# Fitting a minibinder to a DUF1232 domain-containing protein

How can a binder cover a largely nonpolar helical surface while accommodating the charged groups around it? This site on a DUF1232 domain-containing protein from Euzebyales poses that problem, with alanines, leucines and valines lying beside arginines and aspartates.

Target sequence: MRAAETDGGAAHALLRLVADVGLLLKDLATDPRVPGRDRLAAALAVAYLASPVDVIPDWILGAGQADDVMVAVVAFRRLLHGAGYDVIYELWRGTDEGLALVLTLAGVQE

Starting binder, 83 residues: SLPALKSILRGAAAIFFNAAYITLDDARRNGDKRKARRVERLIRKGKKVVRSSKKATSEKEMYRLSAELKSLMARLMFIILHN

Co-folded model of the target and the binder:
């Protein structure tokens, strides 16, 4: 990613963030420190993110799926919060900026 | 492509049903009849999505079905995580 390509840089950074979150969820799904219930939810989250549904928000705005998005966000946040700071920090493979964002969204404290 | 979309949906559905049946068995073992009914409803809807995907002849229909399965997965995640 080149510094002179700001629009391309933002899109590339978002794609990297999504990929890093997916890797985190995959690692959570197989980590024995995570309760079995939470590991099952992590596997569902990976499948959710891998869905071929368009990432454009029309599935959020159209067809009445806004409440399903809110449910998914809440479930995702609870999953990451349940894993806790130490587990997320050890498993995270992305940038420091990405980690800070994930921890903020999850409401995870050090 | 239509065959690729069907293949991806089948894979996601397998993960969904595996998680759903585990959750259902757990709810029944614990005597949680309300949770069991909620999961049974999701399973029925999931089966309908899979049946419709086998009949689908357009990518537009497959994207709609994938969106519906995604909604079911989100609802199941919430059930699993909400005690």
């Amino acid at each position: 990613m080149r510094a002179a390509e700001t629009d391309g840089g933002a899109a590339h950074a978002l794609l990297r963030l999504v990929a890093d979150v997916g890797l985190l969820l995959k690692d959570l799904a197989t980590d024995p420190r995570v309760p079995g219930r939470d590991r099952l939810a992590a596997a569902l989250a990976v499948a959710y993110l891998a869905s071929p549904v368009d990432v454009i928000p029309d599935w959020i705005l159209g067809a009445g799926q806004a409440d399903d998005v809110m449910v998914a966000v809440v479930a995702f946040r609870r999953l990451l919060h349940g894993a806790g700071y130490d587990v997320i920090y050890e498993l995270w493979r992305g940038t420091d900026e990405g980690l800070a964002l994930v921890l903020t969204l999850a409401g995870v404290q050090e | 492509s239509l065959p690729a979309l069907k293949s991806i949906l089948r894979g996601a559905a397998a993960i969904f049903f595996n998680a759903a049946y585990i959750t259902l068995d757990d709810a029944r073992r614990n005597g949680d009849k309300r949770k069991a009914r909620r999961v049974e409803r999701l399973i029925r809807k999931g089966k309908k999505v899979v049946r419709s995907s086998k009949k689908a002849t357009s990518e537009k229909e497959m994207y709609r079905l994938s969106a519906e399965l995604k909604s079911l997965m989100a609802r199941l995640m919430f059930i699993i995580l909400h005690n």

Every structure here is computed, and every outcome reflects a model's assessment of the predicted interface rather than a measurement. Each variant makes one or two swaps in the parent, the best binder so far.

## Lys70→Ile

Problem: Lys70, in binder helix 3, rests against target Tyr48, Ser51 and Val53. Would isoleucine be expected to raise or lower binding?

Solution: Lower it sharply, most likely. No reliable pose emerges, so any need for lysine's reach or charge is an inference.

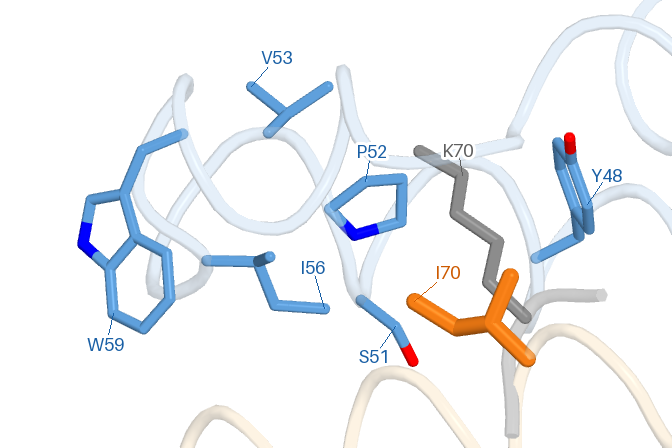
Lys70→Ile near target Tyr48, Ser51 and Val53, with the old side chain gray, the new one orange and target residues blue. In every panel, a dashed line is a polar contact in that particular model; only those that persist from model to model count as bonds in the text.

## Leu81→Lys

Problem: Leu81, in binder helix 3, contacts target Asp38, Ala41, Ala75 and Leu79, and its backbone hydrogen-bonds to Arg78. Does lysine favour predicted binding or disfavour it?

Solution: Strongly disfavours it. The binder's placement becomes uncertain, perhaps because this largely nonpolar pocket accommodates a charge poorly.

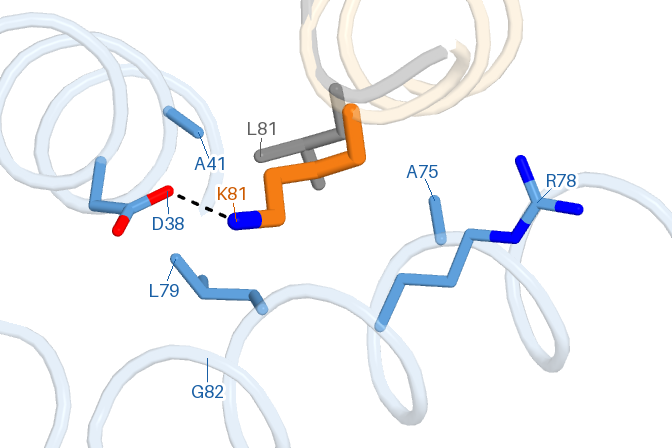
Leu81→Lys among target Ala41, Ala75 and Leu79.

## Ser66→Met + Ile80→Asp

Problem: In binder helix 3, Ser66 touches target Pro52, while Ile80 meets target Arg37 and Leu40. With both swaps, which way would modelled binding move?

Solution: Downward, most likely. The pose shifts, Met66 adds target Val53, and Asp80 only grazes target Arg78. Lost nonpolar packing may matter, though neither swap is isolated.

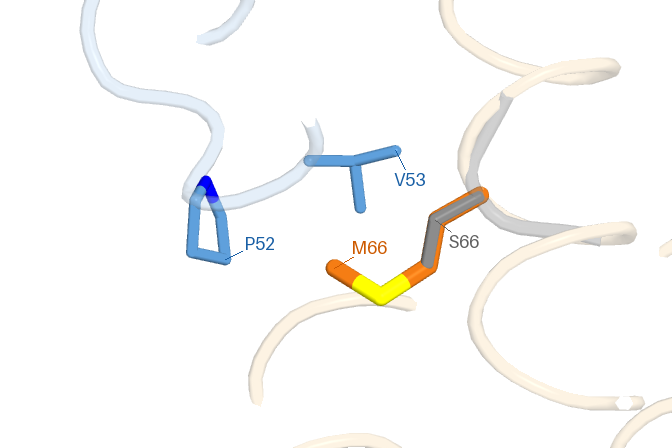
Ser66→Met near target Pro52 and Val53, with the old binder laid onto the new pose.

## Met73→Ile

Problem: Met73, in binder helix 3, lies against target Leu44, Ala47 and Tyr48. Would isoleucine be expected to raise or lower binding?

Solution: Raise it, most likely, and the swap is carried forward. Ile73 keeps the same partners while binder Met77 loses target Tyr48, so the contacts do not explain the gain. A stiffer, branched side chain may fit more snugly.

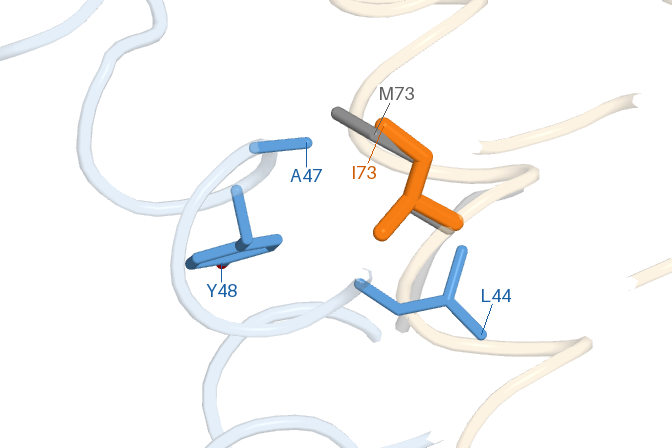
Met73→Ile against target Leu44, Ala47 and Tyr48.

## Arg75→Gln

Problem: Arg75, in the parent's helix 3, only brushes target Asp68. Does glutamine favour predicted binding or disfavour it?

Solution: Disfavours it. Gln75 makes no lasting target contact, which suggests that even a loosely placed positive charge helps near this aspartate.

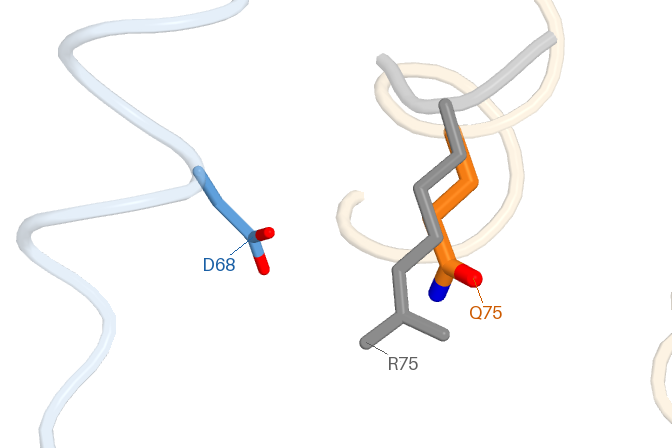
Arg75→Gln near target Asp68.

## Ala12→Val + Ile80→Val

Problem: Ala12, in binder helix 1, grazes target Ala47, and binder Ile80 leans on target Arg37. If both become valine, where does modelled binding go?

Solution: Probably downward. Val12 meets target Ala47 and Ala50, and Val80 adds target Leu40 and Ala41, but binder Ile15 loses target Leu44. Added bulk may displace helix 1, though either swap could be responsible.

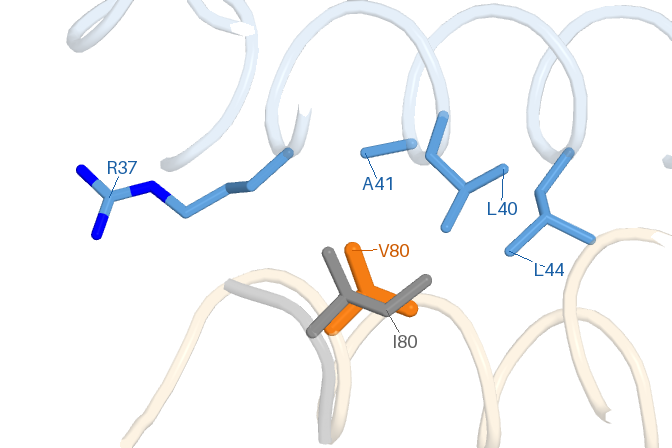
Ile80→Val beside target Arg37, Leu40 and Ala41.

## Lys70→Tyr

Problem: Binder Lys70 lies along target Tyr48 and Ser51. Would tyrosine be expected to raise or lower binding?

Solution: Lower it, most likely. Tyr70 keeps both partners, but binder Leu5 and Ser66 lose target Pro52. The rigid ring may disturb the fit along that loop.

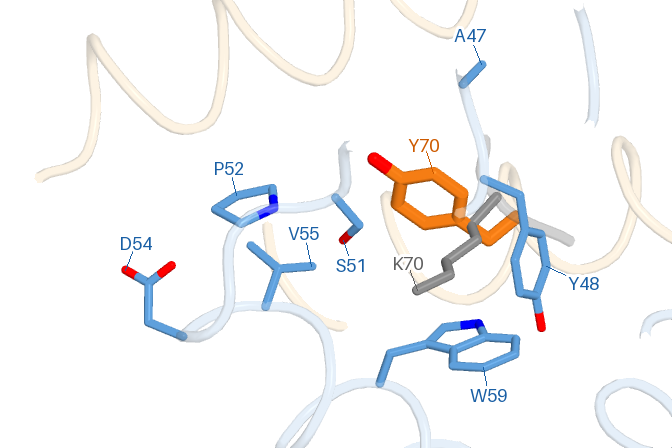
Lys70→Tyr near target Tyr48, Ser51 and Pro52.

## Met77→Leu

Problem: Met77, in binder helix 3, reaches target Leu44, Ala45, Ala75 and Phe76. Does leucine favour predicted binding or disfavour it?

Solution: Disfavours it heavily. Leu77 gains target Ala41 but loses Ala75 and Phe76. Methionine's longer, unbranched chain seems to span two helical stretches that leucine cannot bridge.

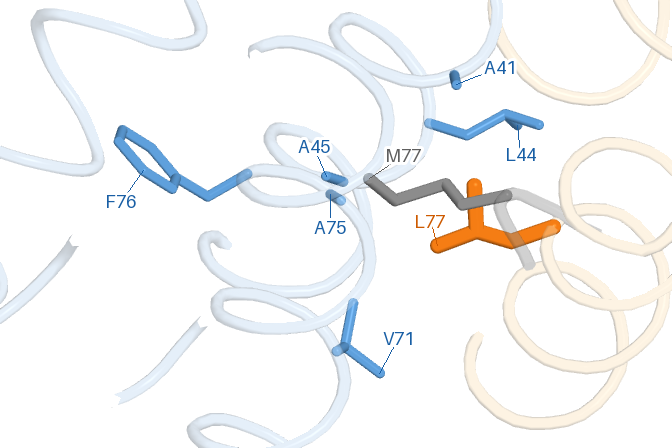
Met77→Leu among target Leu44, Ala45, Ala75 and Phe76.

## Ala74→Met + Met77→Ile

Problem: Binder Ala74 sits against target Tyr48 and Ala72, one turn from the bridging Met77. If the parent takes both swaps, which way would modelled binding move?

Solution: Downward, most likely. Met74 touches target Tyr48, Asp67 and Val71, while Ile77 retains only target Leu44. Lost reach is again plausible, though the bulkier Met74 may contribute.

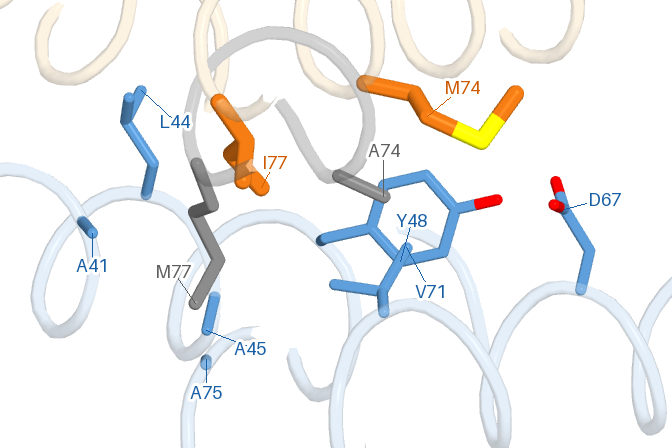
Ala74→Met + Met77→Ile near target Leu44, Tyr48 and Val71.

## Met77→Pro + Phe78→Ile

Problem: Binder Met77 bridges target Leu44 and Phe76, and its neighbour Phe78 covers target Val71. Should these swaps raise or lower predicted binding?

Solution: Lower it greatly. Pro77 keeps only target Leu44, while Ile78 meets target Trp59, Val71 and Ala72. Proline lacks a backbone amide hydrogen and probably distorts helix 3, although its effect is not isolated.

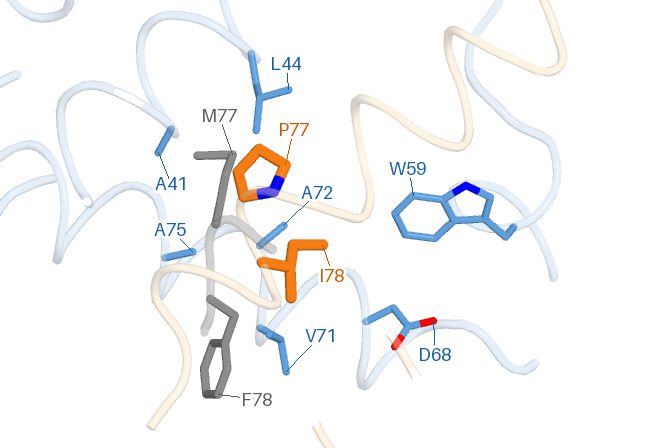
Met77→Pro + Phe78→Ile near target Leu44, Trp59 and Val71.

## Thr23→Trp + Ile80→Tyr

Problem: Thr23, in binder helix 1, skims target Leu40, and binder Ile80 contacts target Arg37. Do two aromatic replacements favour predicted binding or disfavour it?

Solution: They strongly disfavour it. Trp23 finds no stable partner. Tyr80 hydrogen-bonds with target Arg37, but binder Leu81 loses target Leu79, suggesting that added bulk unsettles nearby packing.

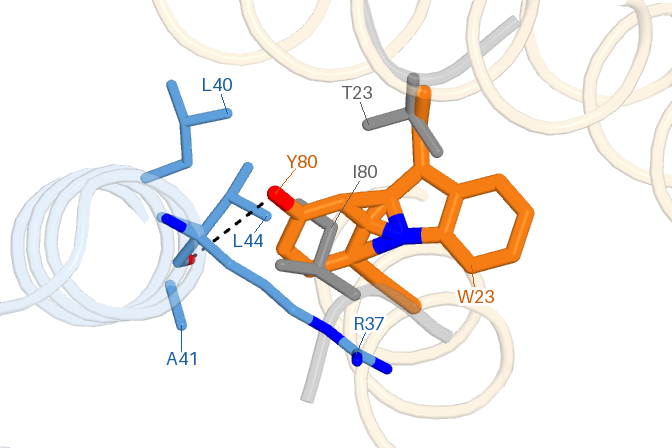
Thr23→Trp + Ile80→Tyr near target Arg37 and Leu40.

## Ser71→Arg

Problem: Ser71, in binder helix 3, hydrogen-bonds to target Asp68. With arginine here, where would modelled binding move?

Solution: Probably nowhere, so the parent keeps serine. Arg71 forms a salt bridge with the same aspartate, perhaps trading one polar interaction for another of similar worth.

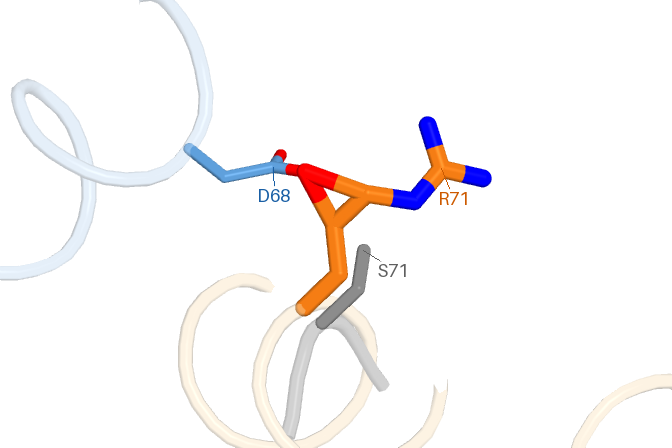
Ser71→Arg beside target Asp68.

## Ile8→Thr + Tyr63→Asn

Problem: Ile8, in binder helix 1, grazes target Ala50 and Pro52, while Tyr63, in binder helix 3, rests on that proline. Would these swaps be expected to raise or lower binding?

Solution: Raise it, most likely, and both enter the parent. Thr8 settles against target Pro52, which Asn63 only brushes, and binder Lys70 gains a hydrogen bond to the backbone of target Tyr48. Smaller side chains may ease the fit, but neither swap earns sole credit.

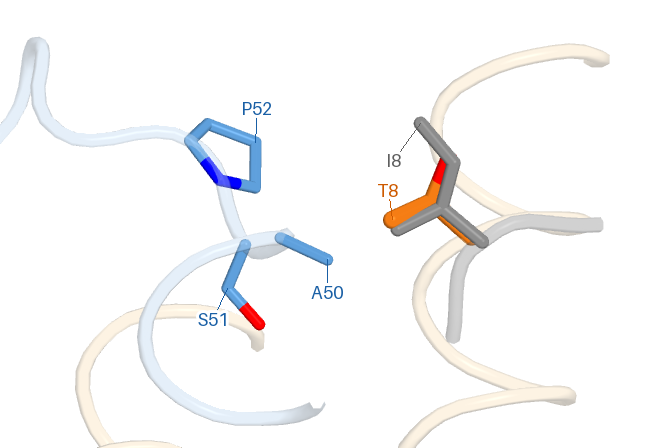
Ile8→Thr near target Ala50, Ser51 and Pro52.

## Ile80→Thr

Problem: Binder Ile80 now contacts target Arg37 and Leu40. Does threonine favour predicted binding or disfavour it?

Solution: Disfavours it. Thr80 keeps both partners, but its smaller, more polar side chain probably covers their hydrocarbon surfaces less well.

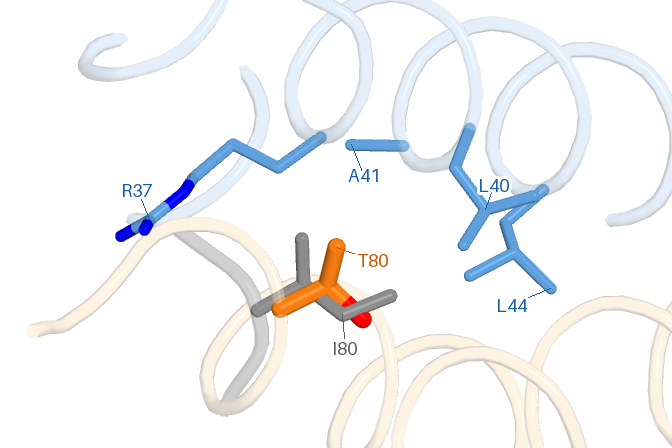
Ile80→Thr beside target Arg37 and Leu40.

## Asn63→Tyr + Glu68→Arg

Problem: In binder helix 3, Asn63 skims target Pro52 and Asp54, while Glu68 has no regular target partner. With both swaps, which way would modelled binding move?

Solution: It probably stays flat, and the parent stands. Tyr63 lies against both target residues, and Arg68 remains unengaged. This hints that removing tyrosine is not the main source of the earlier gain.

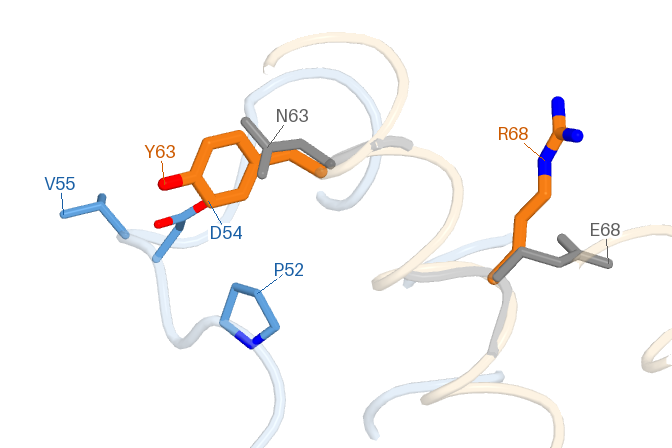
Asn63→Tyr + Glu68→Arg with target Pro52, Asp54 and Val55.

## Ala12→Lys

Problem: Binder Ala12 lightly touches target Ala47 and Ser51. Would lysine be expected to raise or lower binding?

Solution: Lower it sharply, most likely. Lys12 hydrogen-bonds to the target backbone at Ala47 and Ala50, but binder Lys70 loses its bond to target Tyr48 and its contact with Ser51. The newcomer appears to crowd out a more useful interaction.

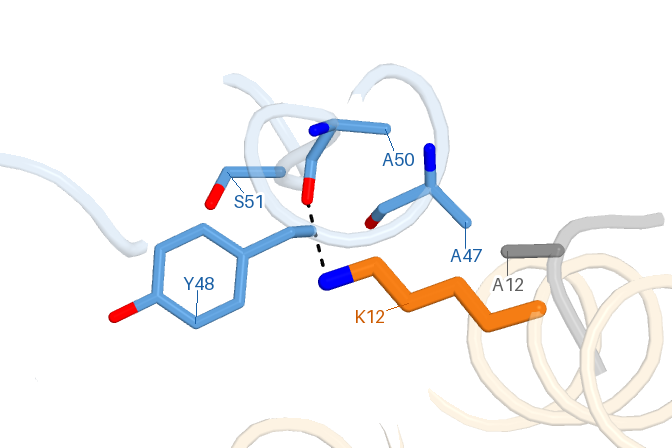
Ala12→Lys near target Ala47, Tyr48, Ala50 and Ser51.

## Asn63→Asp + Leu81→Ile

Problem: Binder Asn63 grazes target Pro52 and Asp54, while binder Leu81 nestles among target Asp38, Ala41, Ala75, Arg78 and Leu79. Does this pair of swaps favour predicted binding or disfavour it?

Solution: Disfavours it heavily. Asp63 only brushes target Val53, and Ile81 loses target Asp38 and Leu79. Branching nearer the backbone may fill the pocket poorly, though the new charge could also hurt.

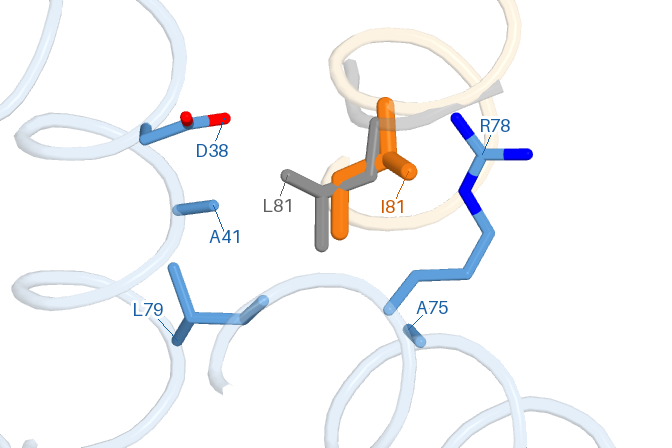
Leu81→Ile among target Asp38, Ala41, Arg78 and Leu79.

## Ile80→Leu + Leu81→Met

Problem: Binder Ile80 covers target Arg37 and Leu40, beside the pocket holding binder Leu81. If the parent acquires both swaps, where would modelled binding go?

Solution: Far downward, most likely. Leu80 adds target Ala41, but Met81 loses target Asp38 and Ala75. Both positions stay nonpolar, so shape probably matters at one or both.

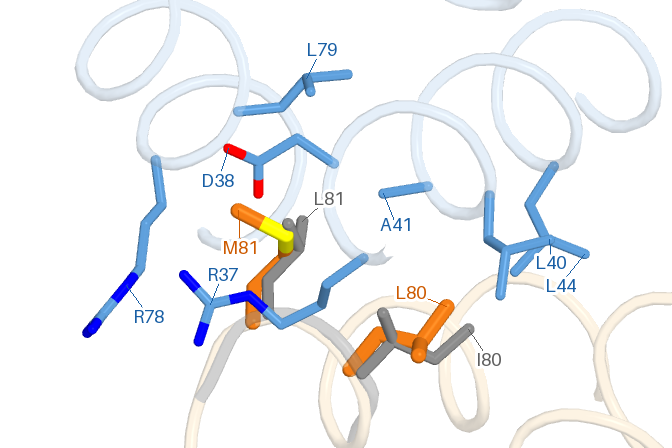
Ile80→Leu + Leu81→Met near target Arg37, Ala41 and Leu79.

## Lys70→Ile + Ile73→Val

Problem: Binder Lys70 touches target Ser51 and bonds to the Tyr48 backbone, while binder Ile73 covers target Leu44, Ala47 and Tyr48. Would these swaps be expected to raise or lower binding?

Solution: Lower it greatly, most likely. Ile70 adds target Trp59 but cannot make the hydrogen bond, and Val73 retains only target Leu44. Both losses plausibly contribute.

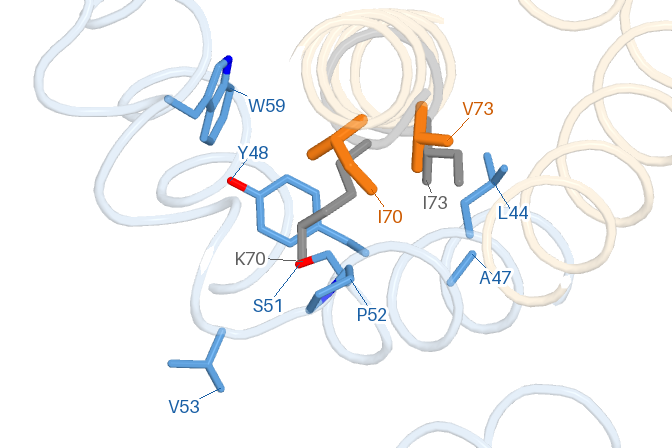
Lys70→Ile + Ile73→Val near target Leu44, Tyr48 and Trp59.

## The resulting design

The best design carries Ile8→Thr + Tyr63→Asn + Met73→Ile. It is predicted to bind far better than the starting binder, with a confidently modelled interface.

Final sequence: SLPALKSTLRGAAAIFFNAAYITLDDARRNGDKRKARRVERLIRKGKKVVRSSKKATSEKEMNRLSAELKSLIARLMFIILHN

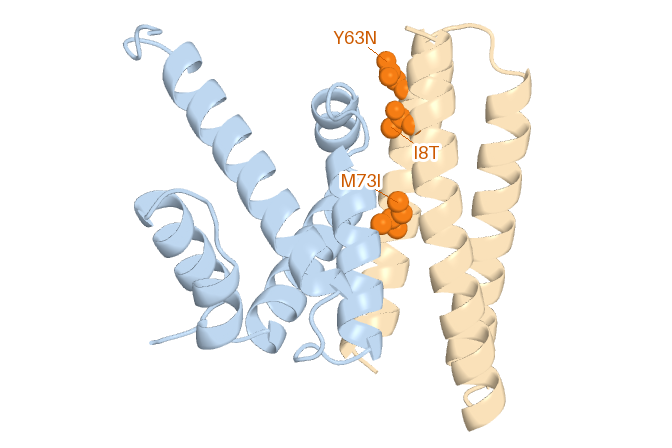
The final complex, with the target pale blue, the binder pale orange and side chains that differ from the start as orange spheres.

## What this target wants

The predictions favour a closely fitted nonpolar face on binder helix 3. Ile73 covers target Leu44, Ala47 and Tyr48, and the long Met77 reaches across to target Ala75 and Phe76. Binder Ile80 lies over target Arg37 and Leu40, while binder Leu81 fills the neighbouring pocket.

Around that face, they favour a flexible Lys70 that can bond to the target backbone, with a hydrogen-bond donor at binder position 71 and a positive charge at 75 facing target Asp68. Binder helix 1 adds nonpolar packing through Ile15, Ala19 and Ile22, and seems best served by a small residue at 12. Binder Thr8 and Asn63 are favoured together, although position 63 appears tolerant.

The predictions argue against polar replacements at binder positions 80 and 81, shorter side chains at 77, and new contacts that displace existing ones. Even a swap as conservative as Met77→Leu can carry a large predicted cost.